Biochemist: A phenylalanine sits on a helix of our target, a putative quinol monooxygenase from Actinomycetes, and the starting nanobody is modelled against it.

The target sequence is MESPIVVVATIVPKKAAWDEVVSILNATQADVHSNESGCELYALHTDDECLVMVEKWTGRAELDQHFAAPPFNALGGLLEGKLAAEIEIKELRPVPAGSPTQGQL

The starting nanobody is QVQLQESGGGLVQPGGSLRLSCAASGSTEDVLKMGWYRQAPGKQREQVATIVDDGLTSYADSVKGRFTISRDNAKNTVYLQMNSLKPEDTAVYYCNALGQQGDYIRFLSWGQGTQVTVSS

Predicted structure:
Amino acid sequence: MESPIVVVATIVPKKAAWDEVVSILNATQADVHSNESGCELYALHTDDECLVMVEKWTGRAELDQHFAAPPFNALGGLLEGKLAAEIEIKELRPVPAGSPTQGQL
Amino acid sequence: QVQLQESGGGLVQPGGSLRLSCAASGSTEDVLKMGWYRQAPGKQREQVATIVDDGLTSYADSVKGRFTISRDNAKNTVYLQMNSLKPEDTAVYYCNALGQQGDYIRFLSWGQGTQVTVSS
């Protein structure tokens, strides 16, 4: 049990596959929310050019379990042929400051 | 990003064996997880086996007891030993890897695939 880990995962769908990829990721969110107790946040965002999953995990062990879990493993097959770039996953440590609700996730 | 190269596919009779290899190259420092997936024509790509850098493995139920995944960290290479092959194992087999580029970034990368055909 250690510091939380924040993840920013960038997913770039092919234009024609945008809606399909969103649907796949929404289903993945549901599976992760229901089955992975170490998940404190798994929320999809967009800037209309790419999709970004913003995540919070209770610790390193829980994030590593996620990477080995069925929802993550299934994405490889589900997203086949639908992406314009490899999925990029950035792992961050929080640097909390100020308000508990405004200065940290 | 890593580049992945599969090899070892081919035509084999039912009951036969094959050993697949996948070598990772490029800008890799630490490959957390490697795995094998397969895709038969007209079907969705599915997990076959994965292995984490600490040695933890996972297998699809359909291949347990017949397939063994292993890795050689010095060579950044993952292997799939496939024994007791069945026609149902016929597919293109793809390697993937969750690698690290720099201190805080990972990419999920795929190889181009190698054909395995189990046929008499």

Numbering is sequential along each chain, with no antibody scheme. How is the site arranged?

Structural biologist: Target F67 and N73 lie on a helical surface, beside a stretch from E86 to E91 that pairs with the nanobody's CDR3 backbone. Every structure and binding effect we discuss is computed, not measured.

Biochemist: The first round makes F107->W in CDR3. What happens?

Structural biologist: It ranks far worse than the start. F107 rests against target E88, whereas the tryptophan variant has no reliable placement. The larger ring may not fit.

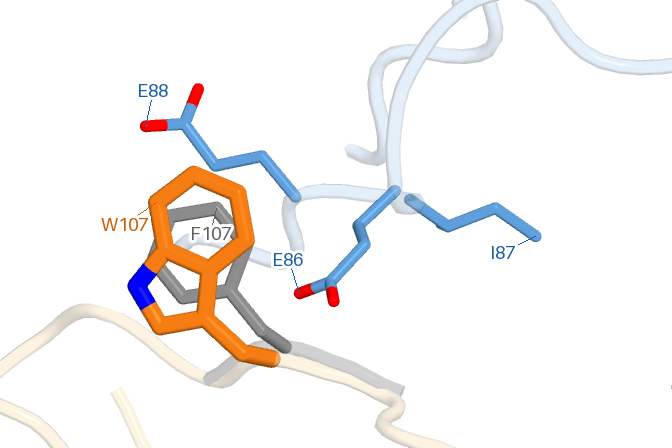
F107->W near target E86, I87 and E88, with the old side chain gray, the new one orange and the target blue. Dashes in these pictures mark polar contacts in a single prediction; the discussion ignores those that don't recur across predictions.

Biochemist: And L108->S, next door?

Structural biologist: That is a poorer predicted binder. The L108 backbone hydrogen-bonds to target I87. Serine could do likewise, but its complex is too uncertain to explain the loss.

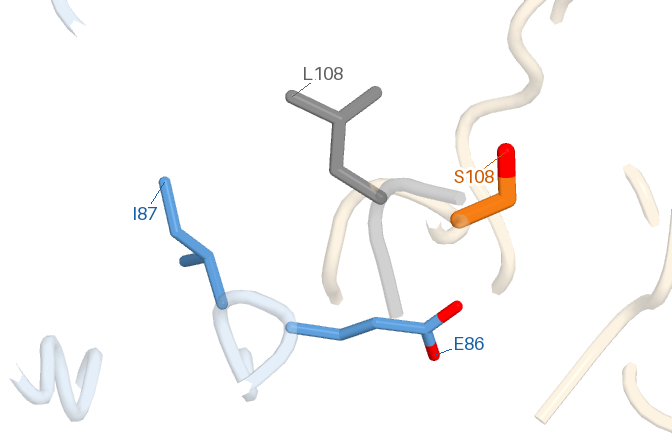
L108->S, overlaid on the earlier pose, beside target E86 and I87.

Biochemist: What about T50->R in CDR2?

Structural biologist: It is predicted to bind much more weakly. T50 only grazes target N73, and no dependable arrangement emerges with arginine, which may be too long for the space.

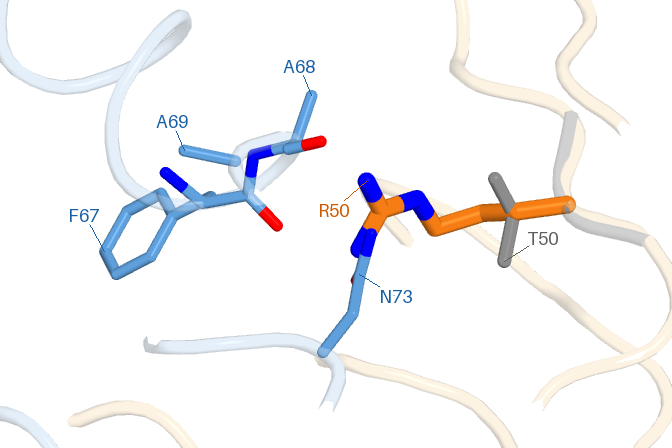
T50->R, overlaid on the earlier pose, with target F67, A68, A69 and N73.

Biochemist: How does L98->D in CDR3 fare?

Structural biologist: Far worse in the ranking. L98 lies against target F67. The variant's placement is uncertain, but burying a carboxylate beside that ring would probably be costly.

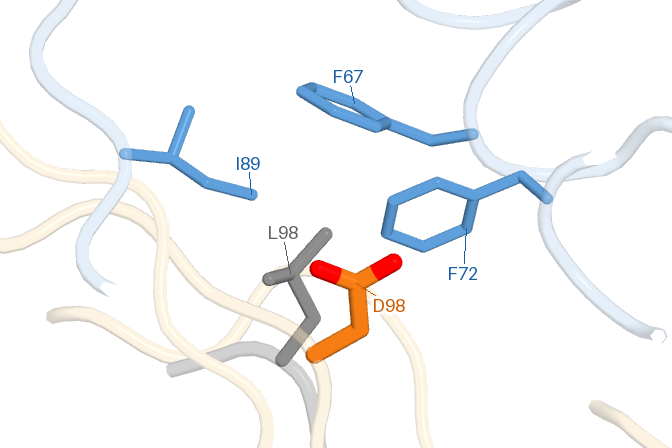
L98->D, overlaid on the earlier pose, near target F67, F72 and I89.

Biochemist: Next, R106->M and F107->A come together in CDR3.

Structural biologist: The pair ranks worse. Methionine keeps the backbone hydrogen bond to target I89 and touches I89 and E91, but gives up arginine's salt bridge to E91. Alanine hardly reaches E88, where phenylalanine rested. Either could be responsible.

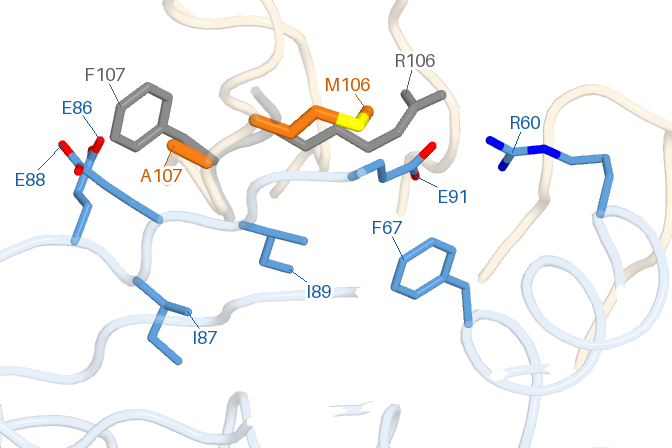
R106->M and F107->A with target R60, F67 and E86 through I89, plus E91.

Biochemist: What does L32->H do in CDR1?

Structural biologist: Predicted binding is essentially unchanged. Histidine keeps leucine's contact with target F67 and adds D64, while binder R106 also reaches F67. The starting design stays.

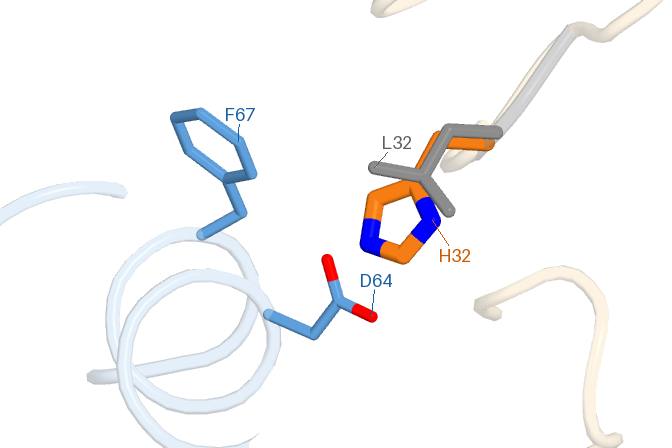
L32->H beside target D64 and F67.

Biochemist: Now S58->D in CDR2, with Y104->G in CDR3?

Structural biologist: This ranks better, and both carry forward. S58 has no lasting contact, but aspartate hydrogen-bonds to target N73, whose amide suits a carboxylate. Glycine retains tyrosine's backbone bond to E91. Binder K33 and L98 gain contact with target F72, although L108 loses its bond to I87. Neither substitution can take sole credit.

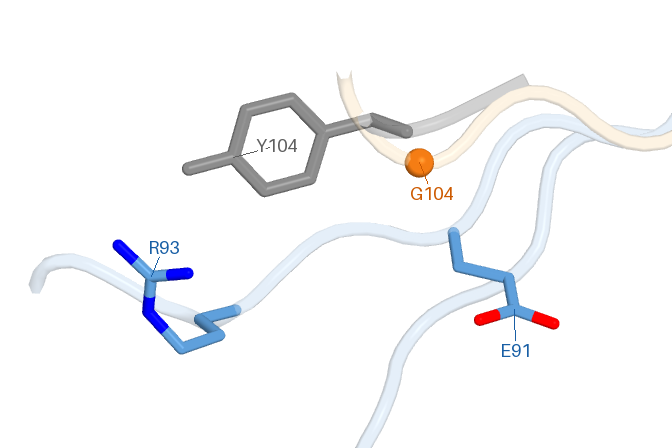
Y104->G near target E91 and R93.

Biochemist: On that design, what about F107->R?

Structural biologist: It is predicted to bind more tightly and becomes the best design so far. Arginine keeps the contact with target E88, adds a salt bridge to it and reaches E86. A flexible cation plausibly suits this acidic patch better than a ring, even though binder G104 loses its backbone bond to E91.

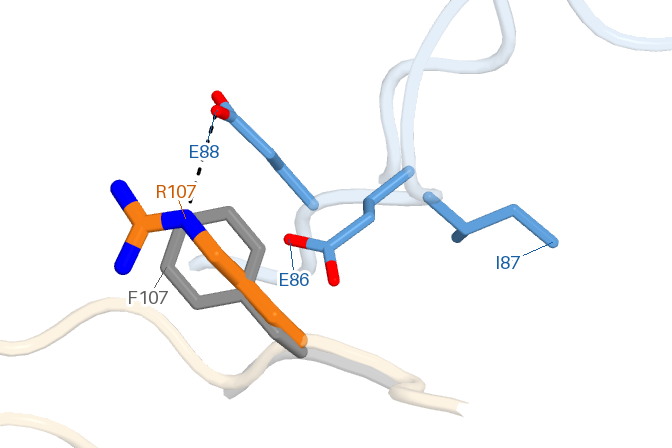
F107->R alongside target E86, I87 and E88.

Biochemist: The next round pairs V52->F and D58->L in CDR2.

Structural biologist: The result is a much poorer predicted binder. Phenylalanine adds target F67 to valine's contact with A68, and leucine also meets A68. But positions 58 and 50 both lose hydrogen bonds to target N73. That loss may matter, as may the ring's bulk.

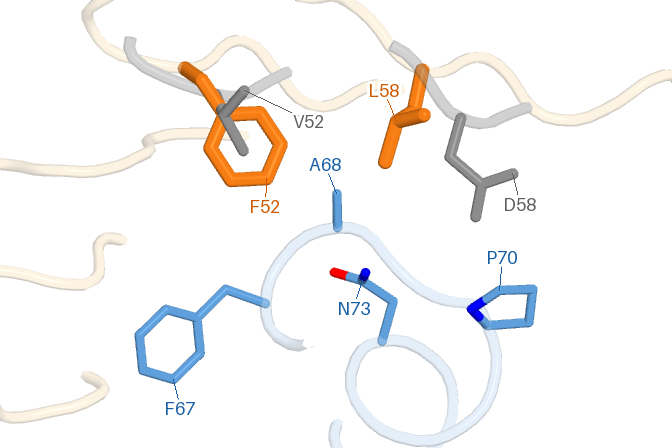
V52->F and D58->L with target F67, A68, P70 and N73.

Biochemist: And R106->Y in CDR3?

Structural biologist: A better predicted binder, so we keep it. Tyrosine preserves the backbone bond to target I89 and leans on E91 in place of the salt bridge. It also removes a positive charge near target R60, and binder L98 gains contact with I89. Relief of repulsion may help, though methionine offered that too, in a pair that ranked worse.

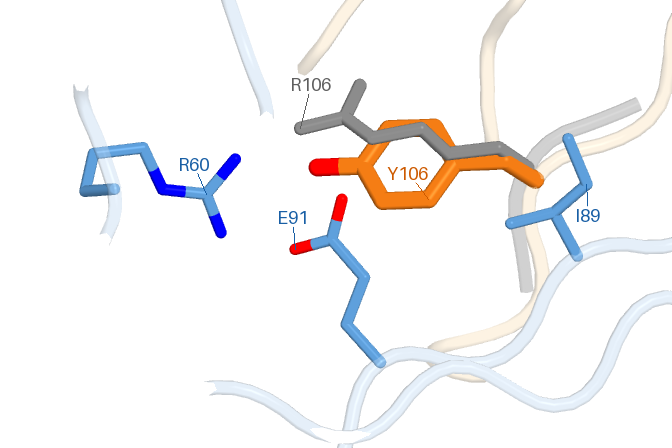
R106->Y among target R60, I89 and E91.

Biochemist: What of its neighbour, I105->T?

Structural biologist: Binding is predicted to weaken. Isoleucine lies along target E88, while threonine touches K90 instead. The larger nonpolar side chain probably covers glutamate's carbon stem better.

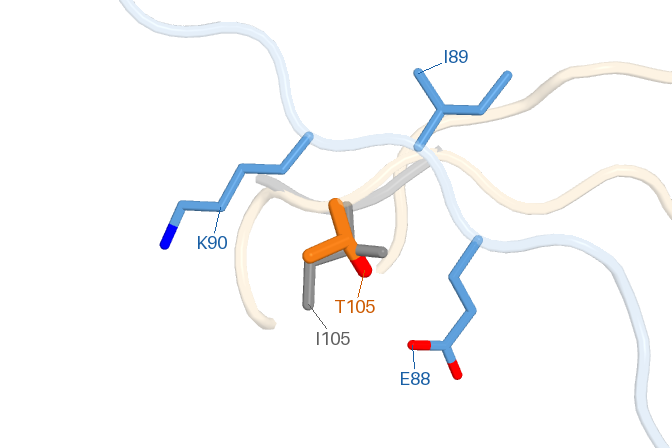
I105->T beside target E88, I89 and K90.

Biochemist: Back in CDR2, how does V52->E do?

Structural biologist: It ranks worse. Glutamate keeps valine's contact with target A68 and adds a hydrogen bond to its backbone, while binder L98 loses I89. The new bond may not repay moving a charge out of water onto a nonpolar patch.

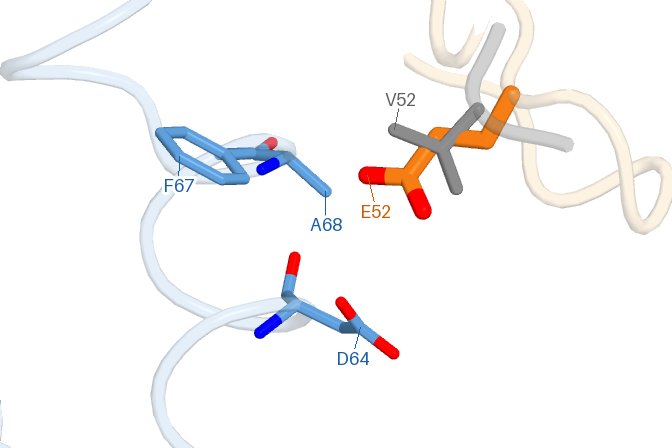
V52->E near target D64, F67 and A68.

Biochemist: And V52->L together with D54->N in the same loop?

Structural biologist: Tighter binding is predicted, making this the best design so far. Leucine extends from target A68 to D64 and F67. Asparagine replaces a negative charge near D64 with a hydrogen bond to it, and binder L56 settles against D64 too. Both look helpful, but their shares cannot be separated.

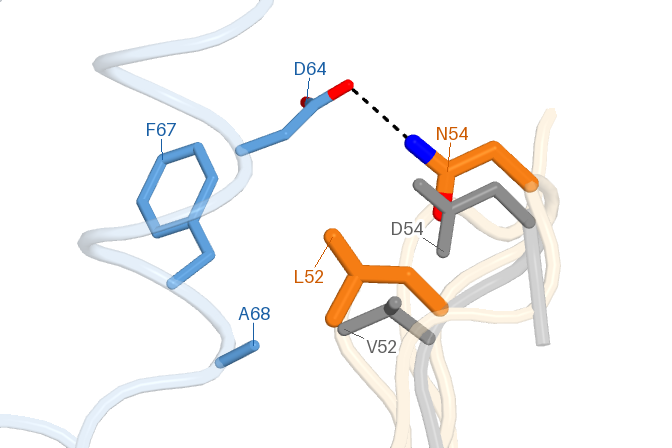
V52->L and D54->N with target D64, F67 and A68.

Biochemist: Between those two comes D53->R.

Structural biologist: The ranking holds about level, and D53 stays. Aspartate has no persistent partner, and arginine brings its charge near target R60 without evident cost, perhaps because it can remain in water.

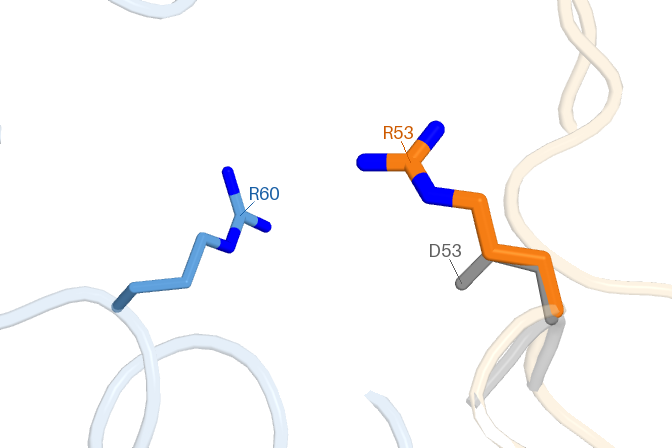
D53->R near target R60.

Biochemist: What about L56->Y with D58->E, also in CDR2?

Structural biologist: Together they are predicted to bind more weakly. Tyrosine keeps leucine's contact with target A68 but drops D64. Glutamate loses aspartate's contact with P70 and its bond to N73, and binder N54 no longer bonds to D64. The larger side chains may disturb the loop's fit.

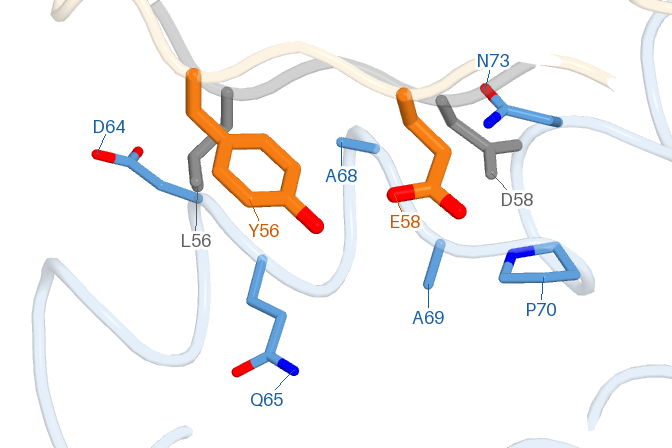
L56->Y and D58->E with target D64, Q65, A68, A69, P70 and N73.

Biochemist: How does G104->E in CDR3 compare?

Structural biologist: It ranks far worse. Glycine only brushes target I89 and K90. Glutamate restores the backbone bond to E91 but puts its own negative charge beside that acid, so repulsion is a likely cause.

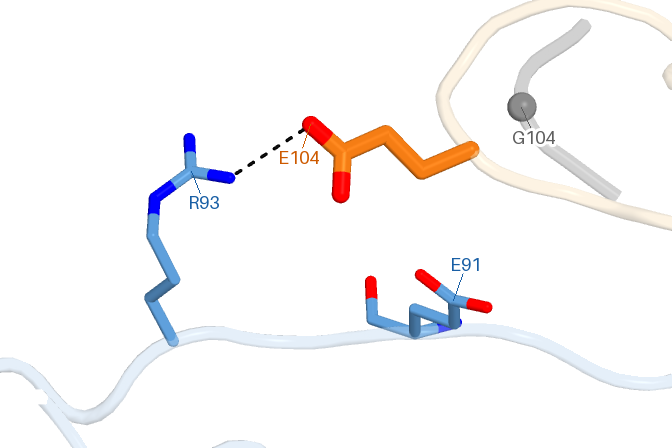
G104->E near target E91 and R93.

Biochemist: Then T28->D in CDR1 with L108->G in CDR3?

Structural biologist: Predicted binding stays about the same, so neither is adopted. Position 28 has no regular contact either way. Glycine loses leucine's side-chain contact with target I87 but keeps the backbone bond. Binder G104 regains its bond to E91, while S109 loses its bond to E86. Leucine seems dispensable here, leaving the earlier serine result unexplained.

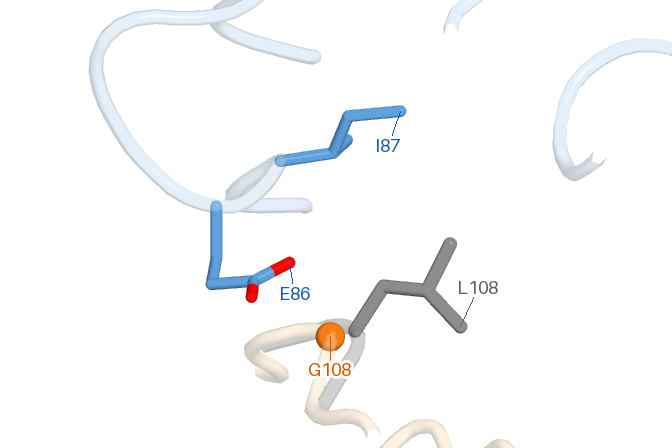
L108->G beside target E86 and I87.

Biochemist: And L32->F in CDR1 combined with I105->T in CDR3?

Structural biologist: That gives a poorer predicted binder. Phenylalanine meets target F67 just as leucine does, while threonine loses isoleucine's firm contact with E88. Since I105->T alone ranked worse earlier, it may account for this.

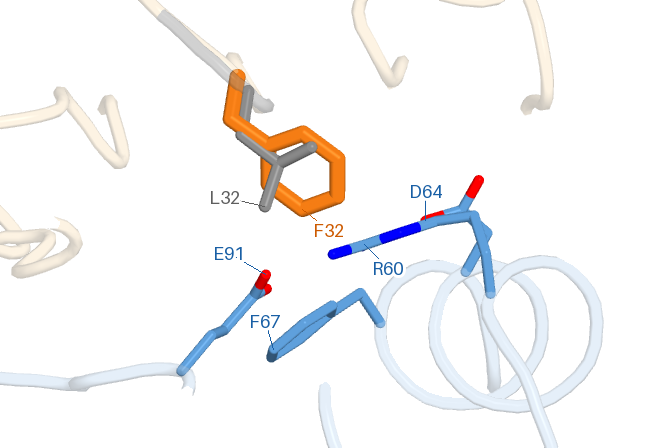
L32->F with target R60, D64, F67 and E91.

Biochemist: Which design comes out best overall?

Structural biologist: The one carrying V52->L, D54->N, S58->D, Y104->G, R106->Y and F107->R. It ranks far better than the start, with a confidently predicted interface.

Its sequence is QVQLQESGGGLVQPGGSLRLSCAASGSTEDVLKMGWYRQAPGKQREQVATILDNGLTDYADSVKGRFTISRDNAKNTVYLQMNSLKPEDTAVYYCNALGQQGDGIYRLSWGQGTQVTVSS

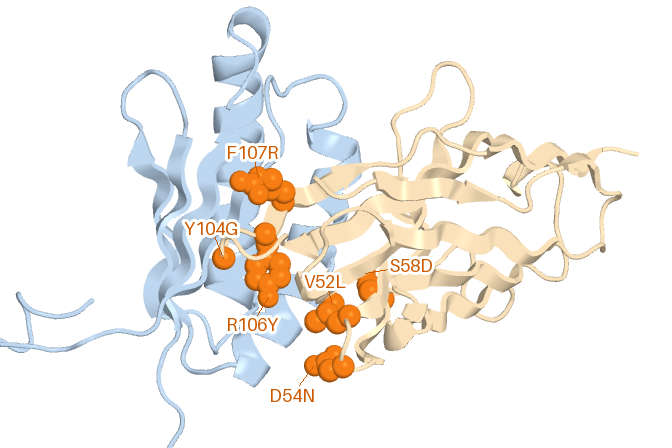
The final complex, with the target pale blue, the binder pale orange and side chains that differ from the start as orange spheres.

Biochemist: So what does this target want from a binder?

Structural biologist: The predictions favor moderate nonpolar side chains at binder positions 32, 52 and 56, covering target F67, A68 and D64, with neutral N54 bonding to D64. Target N73 takes hydrogen bonds from binder K33, Y37, T50 and a short acid at 58. Framework R45 pairs with target E80.

In CDR3, they favor backbone bonds from 106 and 108 to target I89 and I87, with tyrosine at 106. Nonpolar L98 meets target I89, while I105 and a positive R107 engage E88.

They disfavor acids at binder 52, 98 and 104, arginine at 50, threonine at 105, tryptophan at 107 and serine at 108. Added contacts do not guarantee a better ranking, and designs that give up the bond from 58 to target N73 rank worse, though always with a second substitution present.